# A nanobody against a bacterial nucleotidyltransferase domain-containing protein

## The starting design

The starting design is a 120-residue nanobody (VHH) modelled against a bacterial nucleotidyltransferase domain-containing protein, where it lies across a helical stretch and the edge of a neighbouring strand. All structures and binding effects described here are computed, not measured. Residues are numbered sequentially along each chain, not by an antibody scheme.

Target sequence: MLYERTPYDECRSRREIGETRAVLEREYGKWLDRVVLFGSQARGDATSDSDIDLLVVLRREVVASEEVARMSRHLADISLRHDVVASCVFVSDERFQNGASPFLMNVRREGVAA

Starting nanobody: QVQLQESGGGLVQAGGSLRLSCAASGSIGSIPVTDWDRQAPGKQRELVATITSGGSTNYADSVKGRFTISRDNAKNTVYLQMNSLKPEDTAVYYCNAIIENVAGIFRLYWGQGTQVTVSS

Backbone model:
């Protein structure tokens, strides 16, 4: 059956995003400001091979390597179960609101709440 | 473009040794964590060993004392030294890593897997 898009693939992506958010809520609690979906999943042009790209905004200073290390096993386990890679980029709420990098400007423009 | 490639699997007699390699290539900024997982026929994948960029390691109980994970930062390669192999270690071994590209984006990468077969 050759359809341009399947509802199951969309449901899998939504489940994976939900699982990732649940882990973030457990790990960060009150420090978790928001999770923003970006990239092809946010634009609506994802394929079955597309990654899930998440911006994680924390209400504190961020050392990105430390936050990724904290989340790495969780992301590996989630990505394996869903066979779709979930990627997280960590920023502080100050940098998200005030940062002028092309990356952050694109995420503010095209991102959707996750 | 970042890629992971495993190598070093094969057939070995019980009690023998193998060294698996997981080489990362491409536009790499950093590799904070690399894991080795395995999947035996009919079983779910399980974590075998993990190593961080800071050098911290952790092992599944079933392999402690027999397997050693290590890395060579100059080659962006992580190794799994497997000693005192048992038939129960027979599996496809996968490396996976969270890798930061040069644009600062972290993604999970998986290799294609390498077969390890331990005969009695």
């Amino acid at each position: 059956m050759l359809y341009e898009r399947t509802p199951y693939d969309e449901c899998r992506s939504r489940r994976e995003i939900g699982e990732t958010r649940a882990v973030l809520e457990r790990e960060y609690g009150k420090w978790l400001d928001r999770v923003v979906l970006f990239g092809s999943q946010a634009r609506g042009d994802a394929t079955s091979d597309s990654d899930i790209d998440l911006l994680v905004v924390l209400r504190r200073e961020v050392v990105a390597s430390e936050e990724v290390a904290r989340m790495s096993r969780h992301l590996a386990d989630i990505s394996l179960r869903h066979d779709v890679v979930a990627s997280c980029v960590f920023v502080s709420d100050e940098r998200f609101q005030n940062g002028a990098s092309p990356f952050l400007m694109n995420v503010r423009r095209e991102g959707v709440a996750a | 473009q970042v890629q992971l490639q495993e190598s070093g699997g094969g057939l070995v007699q019980a009690g023998g040794s193998l060294r698996l390699s997981c080489a990362a290539s491409g536009s790499i900024g950093s590799i904070p964590v690399t894991d080795w997982d395995r999947q035996a026929p009919g079983k779910q994948r399980e974590l075998v060993a993990t190593i961080t960029s800071g050098g911290s390691t952790n092992y599944a109980d079933s392999v402690k004392g027999r397997f050693t994970i290590s890395r060579d930062n100059a080659k962006n390669t992580v190794y799994l030294q497997m000693n005192s192999l048992k038939p129960e270690d027979t599996a496809v071994y996968y490396c996976n890593a969270i890798i930061e590209n040069v644009a600062g984006i972290f993604r999970l990468y998986w290799g294609q897997g390498t077969q390890v077969t331990v005969s009695s």

Along the helical stretch, the nanobody's CDR1 residue Val33 rests on target Ala69 and Ser72. From CDR3, Ile98 packs against target Val68 and Ser72, Phe106 against Val68, and Leu108 against Ala76. The framework also takes part, with Leu47 on target Arg73, and Arg45 and Trp110 on target Leu80.

CDR3 extends to the strand, where the backbone of Phe106 hydrogen-bonds to target Ser87. Nanobody Ile105 touches target Val89 and Phe103, and Arg107 forms salt bridges with target Asp51 and Asp53.

Each design below mutates the baseline, meaning the best design so far, and is compared with it. All mutations are in the nanobody.

## Pro32→Ala and Asp35→Glu

Pro32→Ala and Asp35→Glu, both in CDR1, are predicted to improve binding greatly. Asp35 only grazes target Arg73, whereas Glu35 forms a salt bridge with it. Ala32, like the proline, just brushes target Ser65 and Val68. Elsewhere, nanobody Trp110 gains a hydrogen bond to target Ser79, and Ile105 loses touch with target Phe103.

An acid suits the positive arginine, and replacing proline may free the loop's backbone, but this design cannot separate the two effects. Both mutations enter the baseline.

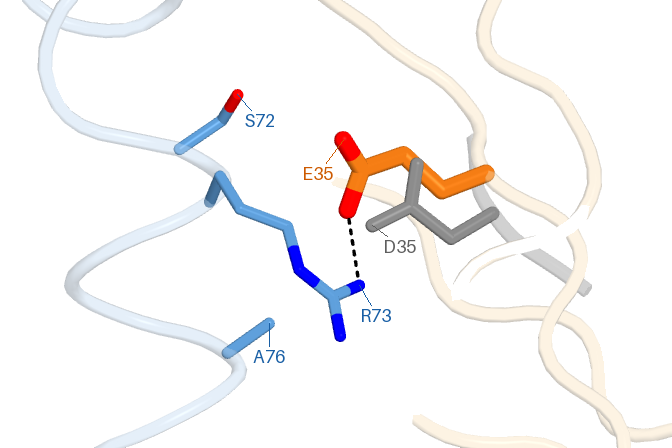
Asp35→Glu beside target Ser72, Arg73 and Ala76, with the old side chain in gray, the new one in orange and target residues in blue. Throughout, dashed lines are the polar contacts of just the one model drawn; the text counts only contacts that most of the models share.

## Val33→Ser

Val33→Ser in CDR1 is predicted to impair binding severely. Valine packs on target Ser72, which the smaller serine hardly reaches. A branched side chain is probably needed to fill the space against the helix, and Val33 stays.

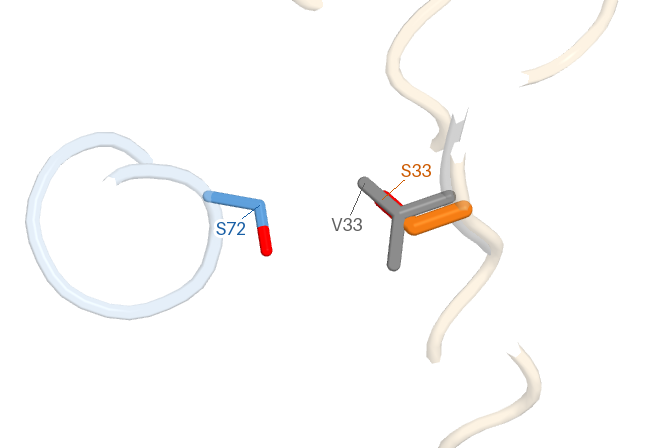
Val33→Ser next to target Ser72.

## Asn96→Lys and Phe106→Asn

A large loss of binding is predicted for the CDR3 pair Asn96→Lys and Phe106→Asn. In the baseline, Asn96 lightly touches target Ala76, while Phe106 covers target Ala64, Ser65 and Val68. The mutant has no reliable modelled position on the target. Losing the ring from that mostly nonpolar patch is a plausible cause, though the added charge could also matter. Neither mutation is kept.

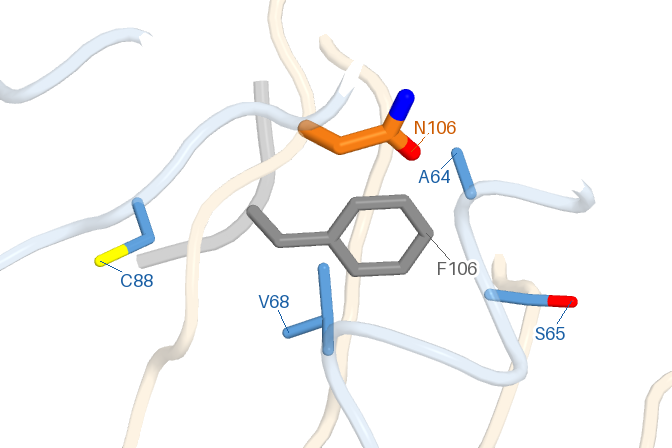
Phe106→Asn with target Ala64, Ser65, Val68 and Cys88.

## Phe106→Met

On its own, Phe106→Met is predicted to impair binding sharply, and the complex cannot be modelled with confidence. Methionine is hydrophobic but flexible, which suggests that the patch at target Ala64, Ser65 and Val68 calls for the broad, rigid face of a ring. Phe106 remains.

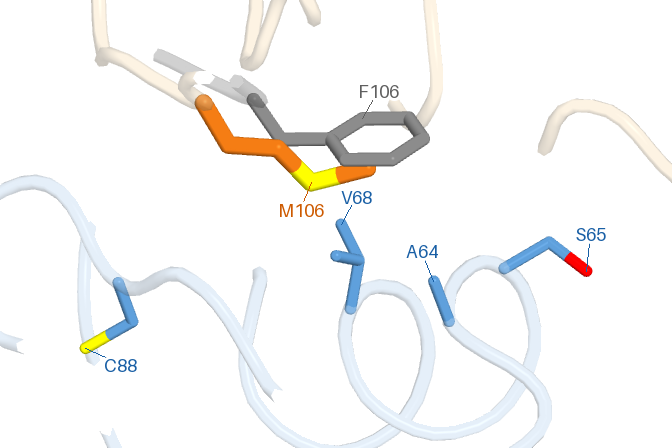
Phe106→Met with target Ala64, Ser65, Val68 and Cys88.

## Leu108→Phe

With Leu108→Phe in CDR3, predicted binding is greatly impaired. Leucine sits against target Ala76, but the phenylalanine design finds no dependable placement. The space between helix and strand may be too tight for a ring, and the mutation is dropped.

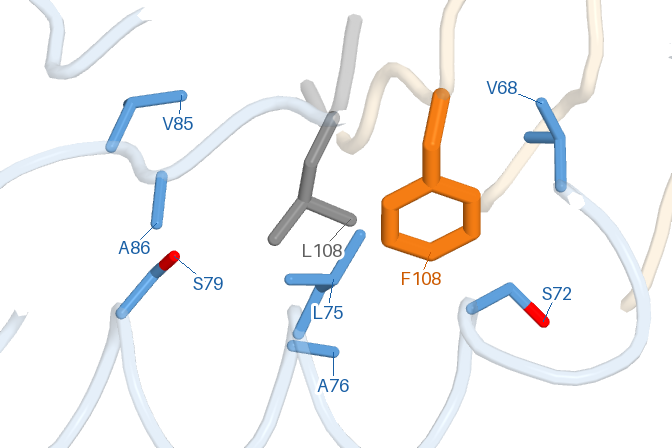
Leu108→Phe among target Val68, Ser72, Leu75, Ala76, Ser79, Val85 and Ala86.

## Val33→His and Ile98→Val

Val33→His in CDR1 and Ile98→Val in CDR3 are together predicted to impair binding. Both original residues touch target Ser72. In the mutant the nanobody shifts, putting His33 on target Ala69 and Val98 on Ser65, Val68 and Ala69.

Some new packing appears, including nanobody Leu108 on target Ser72. However, Phe106 leaves target Val68, Leu47 leaves target Arg73, and Arg107 loses its salt bridge to target Asp51. Changing the size of these side chains seems to reseat the interface less favorably, so the baseline stands.

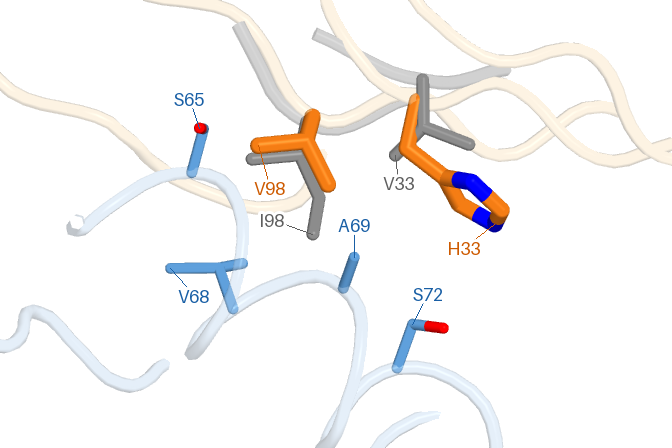
Ile98→Val and Val33→His near target Ser65, Val68, Ala69 and Ser72, with the old nanobody laid onto the new pose.

## Phe106→Trp and Arg107→Ile

Combining Phe106→Trp with Arg107→Ile is predicted to impair binding. Tryptophan covers the same target residues as phenylalanine: Ala64, Ser65 and Val68. Isoleucine makes no lasting contact, giving up the arginine's salt bridges to target Asp51 and Asp53 and its hydrogen bond and packing with Ser87. The missing charge is the more visible explanation, although a cost from the larger ring is not excluded. The pair is set aside.

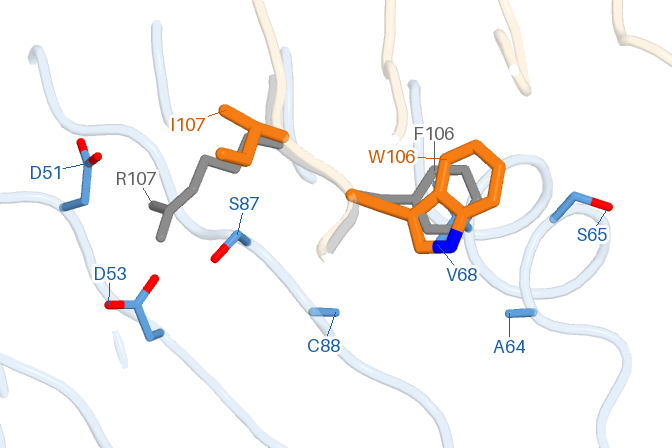
Phe106→Trp and Arg107→Ile with target Asp51, Asp53, Ala64, Ser65, Val68, Ser87 and Cys88.

## Leu108→Asn

Leu108→Asn is predicted to impair binding heavily. Asparagine gives up leucine's packing on target Ala76 and only skims Val68 and Ser72 as the nanobody moves. Ile105 regains target Phe103, but Val33 comes off target Ser72, and the links from Arg107 to target Asp51 and from Trp110 to target Ser79 break. Leucine's nonpolar surface and particular shape appear to hold CDR3 in place, and it is retained.

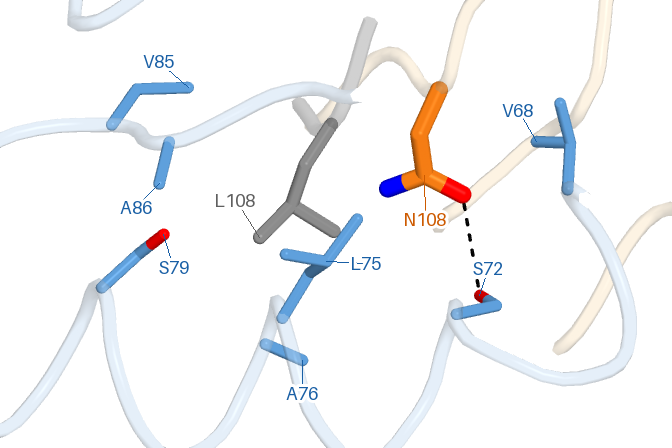
Leu108→Asn among target Val68, Ser72, Leu75, Ala76, Ser79, Val85 and Ala86.

## Ile98→Phe and Ala103→Asn

The CDR3 mutations Ile98→Phe and Ala103→Asn are predicted to improve binding. Phe98 keeps isoleucine's contacts with target Val68 and Ser72 and also reaches Leu75. Nanobody position 103 has no steady contact before or after.

Ala32 now settles on target Ser65 and Val68, and Phe106 forms a backbone-to-backbone hydrogen bond with target Cys88. The links from Arg107 to target Asp53 and from Trp110 to target Ser79 are lost. Fuller hydrophobic packing by the ring is a reasonable explanation, but an indirect effect of Asn103 is possible. This design becomes the baseline.

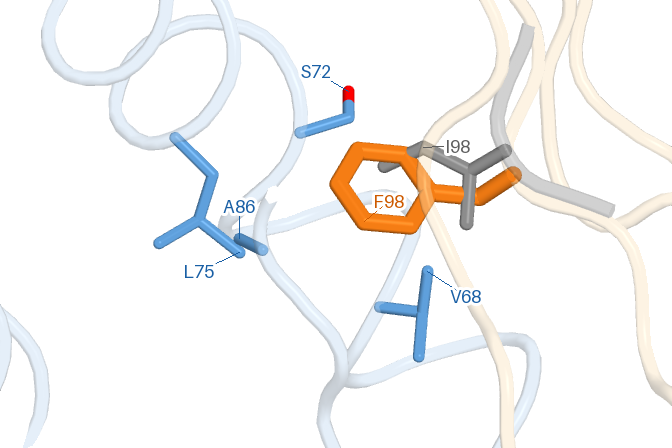
Ile98→Phe with target Val68, Ser72, Leu75 and Ala86.

## Glu35→Asp and Phe106→Ile

Predicted binding is severely impaired by Glu35→Asp with Phe106→Ile. Asp35 keeps the salt bridge to target Arg73 but no longer packs against it. Ile106 holds target Ala64 and Val68 while losing Ser65 and the backbone bond to Cys88. Nanobody Arg107 recovers target Asp53 but leaves Val85. A branched aliphatic residue may be a poor substitute for the ring, though the design changes both sites at once. The baseline is unchanged.

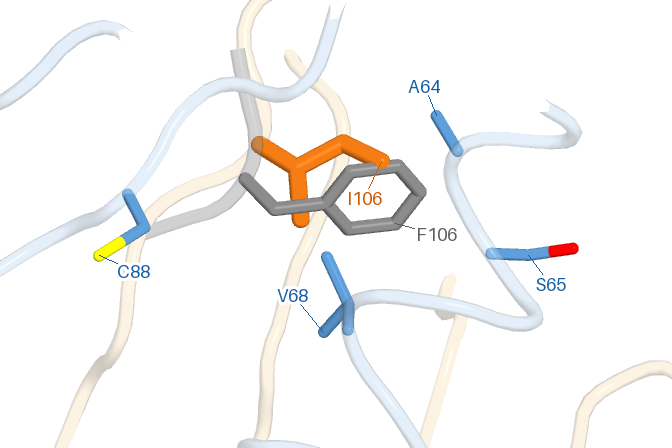
Phe106→Ile with target Ala64, Ser65, Val68 and Cys88.

## Ile105→Leu and Phe106→Leu

Ile105→Leu and Phe106→Leu, neighbours in CDR3, are predicted to impair binding greatly. Leu105 keeps target Val89 but loses Phe103. Leu106 keeps target Ala64, Val68 and the Cys88 backbone bond but loses Ser65.

Further off, nanobody Leu108 loses its backbone bond to target Ala86, Ala32 leaves target Val68, and Trp110 leaves target Leu80. New contacts from Val33 and Glu35 to the helix evidently do not compensate. Shape seems to matter here as well as hydrophobicity, and neither leucine is adopted.

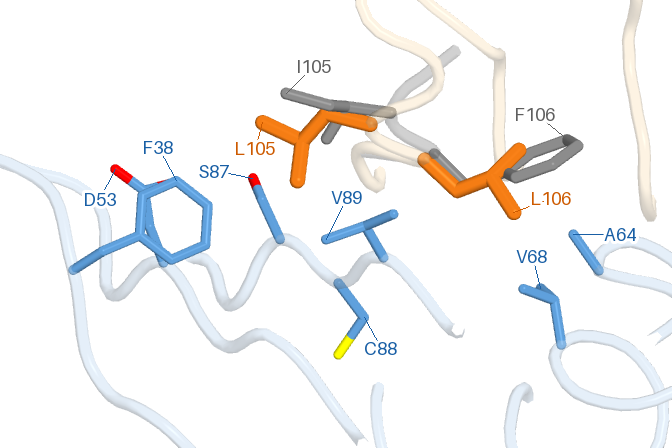
Phe106→Leu and Ile105→Leu with target Phe38, Asp53, Ala64, Val68, Ser87, Cys88 and Val89.

## Val33→Thr

Val33→Thr is predicted to leave binding about the same. Threonine preserves valine's packing on target Ala69 and Ser72 and adds a hydrogen bond to Ser72, while nanobody Asn103 picks up target Phe103. Set beside the serine result, this suggests that the branched shape counts for more than a hydroxyl. The baseline keeps valine.

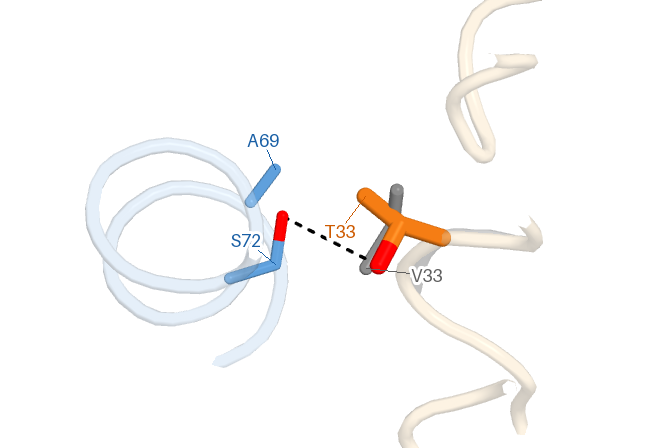
Val33→Thr against target Ala69 and Ser72.

## Glu35→Asp

Glu35→Asp alone makes little difference to predicted binding. The shorter acid loses its packing on target Arg73 but still forms the salt bridge, so either length seems to serve. This points to Phe106→Ile as the main liability in their earlier pairing, and cautions against crediting the first design's gain to glutamate alone. Glu35 stays.

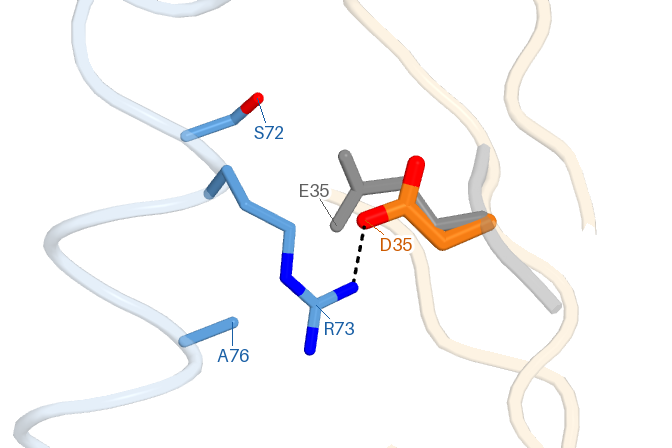
Glu35→Asp beside target Ser72, Arg73 and Ala76.

## Ala32→Val and Asn96→Ser

Binding is predicted to hold steady with Ala32→Val in CDR1 and Asn96→Ser in CDR3. Valine packs on target Ser65 and Val68 as alanine does, and serine gives up only faint contact with target Arg73 and Ala76. Nanobody Asn103 gains target Phe103, while Phe106 loses target Ser65. Both sites appear to tolerate these modest changes, which are not carried forward.

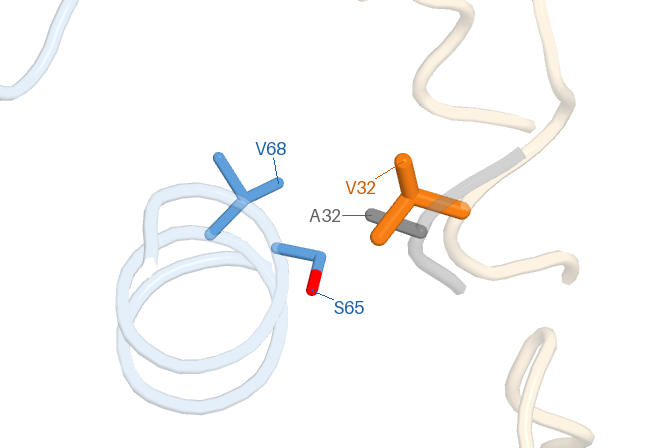
Ala32→Val against target Ser65 and Val68.

## Phe106→Lys and Leu108→Phe

Phe106→Lys with Leu108→Phe is predicted to impair binding drastically. In the baseline these residues pack on the helix and bond through their backbones to target Cys88 and Ala86, respectively. The mutant yields no trustworthy arrangement to compare. Either a charge on the nonpolar patch or crowding near target Ala76 could be responsible, and both mutations are discarded.

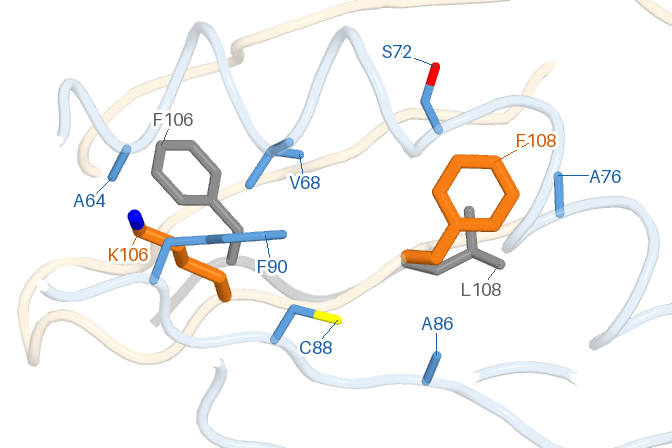
Phe106→Lys and Leu108→Phe laid onto the earlier design's pose, with target Ala64, Val68, Ser72, Ala76, Ala86, Cys88 and Phe90.

## Val102→Ala

Val102→Ala in CDR3 is predicted to improve binding. Neither residue touches the target consistently, so the contacts do not explain the gain. The smaller side chain might help the loop adopt its bound shape. Ala102 joins the baseline.

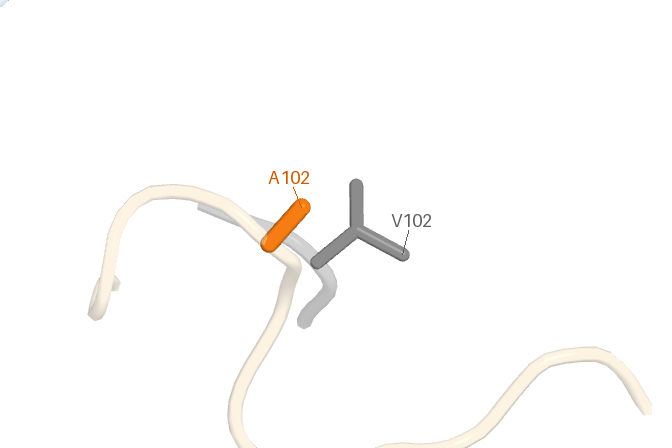
Val102→Ala, with no target residue close enough to be drawn.

## Phe106→Tyr

For Phe106→Tyr, predicted binding is essentially unchanged. Tyrosine retains the packing on target Ala64, Ser65 and Val68 and the backbone bond to Cys88. The ring appears to be what this patch needs, with the hydroxyl tolerated but adding nothing. Phenylalanine is kept.

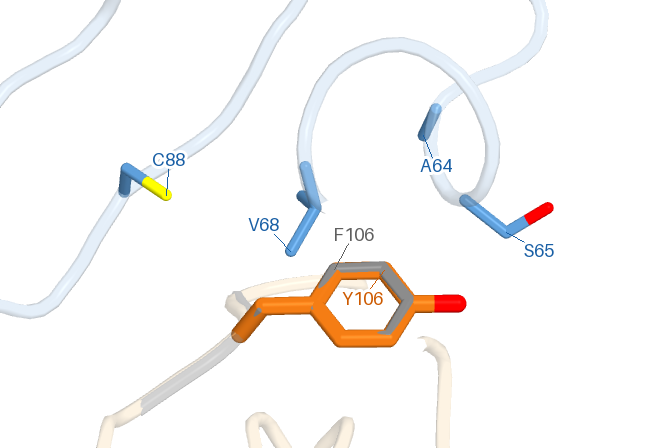
Phe106→Tyr with target Ala64, Ser65, Val68 and Cys88.

## Asn58→Lys and Phe106→Tyr

Asn58→Lys in CDR2, together with Phe106→Tyr, has no clear predicted effect on binding. Position 58 makes no steady target contact as either residue, which may be why the charge is tolerated. Tyr106 slips off target Ala64 but keeps Ser65, Val68 and the Cys88 bond. The baseline stays as it is.

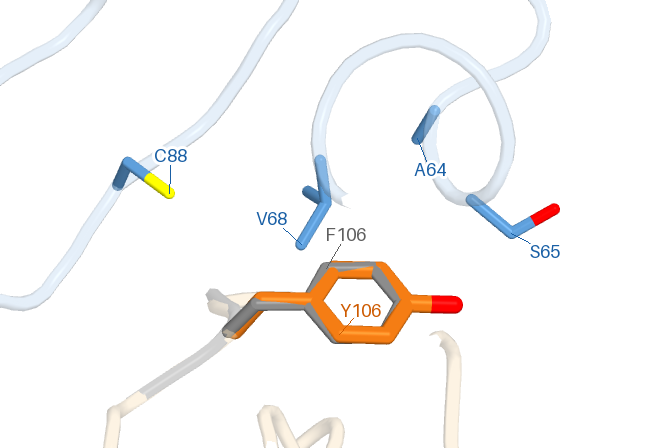
Phe106→Tyr with target Ala64, Ser65, Val68 and Cys88.

## Phe106→Tyr and Leu108→Lys

Pairing Phe106→Tyr with Leu108→Lys is predicted to impair binding. Lysine still packs on target Ala76 and adds hydrogen bonds to Ser72, and nanobody Glu35 gains contacts with target Ser72 and Arg73. However, both mutated residues lose their backbone bonds to the strand, at target Cys88 and Ala86. Arg107 also loses target Asp51, Ile105 loses target Phe38, and Ala32 loses target Val68.

Since tyrosine alone is neutral, lysine is the likely cause, perhaps by drawing CDR3 away from the strand. The pair is not kept.

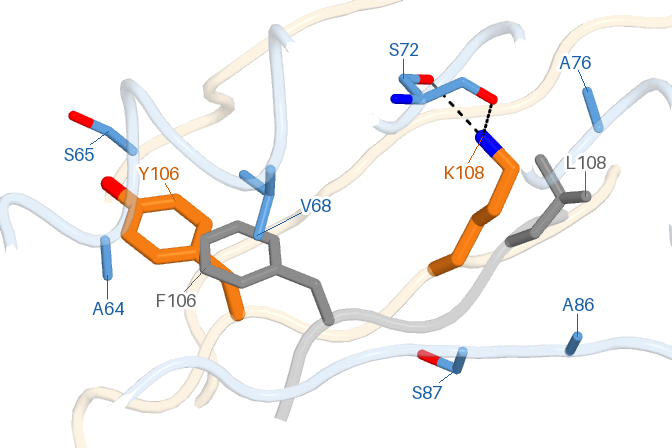
Phe106→Tyr and Leu108→Lys with target Ala64, Ser65, Val68, Ser72, Ala76, Ala86 and Ser87.

## The final design

The best design carries Pro32→Ala, Asp35→Glu, Ile98→Phe, Val102→Ala and Ala103→Asn. It is predicted to bind far better than the starting nanobody, and its interface is modelled with confidence.

Final nanobody: QVQLQESGGGLVQAGGSLRLSCAASGSIGSIAVTEWDRQAPGKQRELVATITSGGSTNYADSVKGRFTISRDNAKNTVYLQMNSLKPEDTAVYYCNAFIENANGIFRLYWGQGTQVTVSS

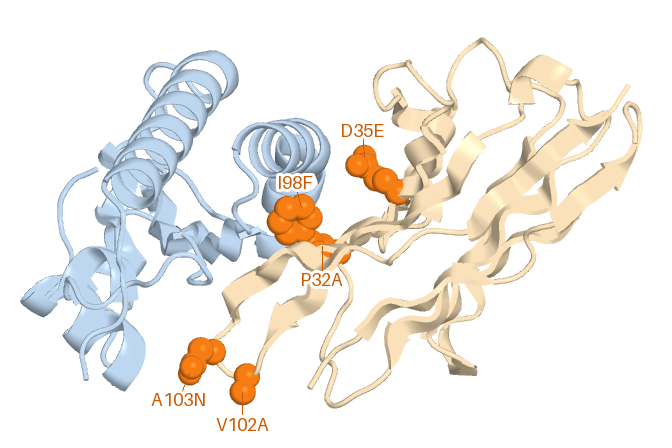
The final complex, with the target in pale blue, the nanobody in pale orange and the side chains that differ from the start as orange spheres.

## What the target wants from a binder

The predictions favor a CDR3 that packs against the helical stretch while bonding through its backbone to target Ala86 and Cys88. That arrangement works best with phenylalanine or tyrosine at nanobody position 106, over target Ala64, Ser65 and Val68, and with leucine at 108, against target Ala76. The best model also has Phe98 reaching target Leu75, Ile105 on target Phe38, Val89 and Phe103, and Arg107 paired with target Asp51. Alanine is preferred to valine at 102, for reasons the contacts do not reveal.

In CDR1, the predictions favor alanine or valine at 32, valine or threonine at 33, and an acid at 35 facing target Arg73. Framework Asp37 also pairs with that arginine in the final model, and Arg45 and Trp110 cover target Leu80, though these framework positions are not varied.

The predictions argue against non-aromatic residues at 106, phenylalanine, asparagine or lysine at 108, serine at 33 and, less certainly, removing the charge at 107. New side-chain hydrogen bonds appear to be a poor trade when they cost close packing or the backbone pairing with the strand.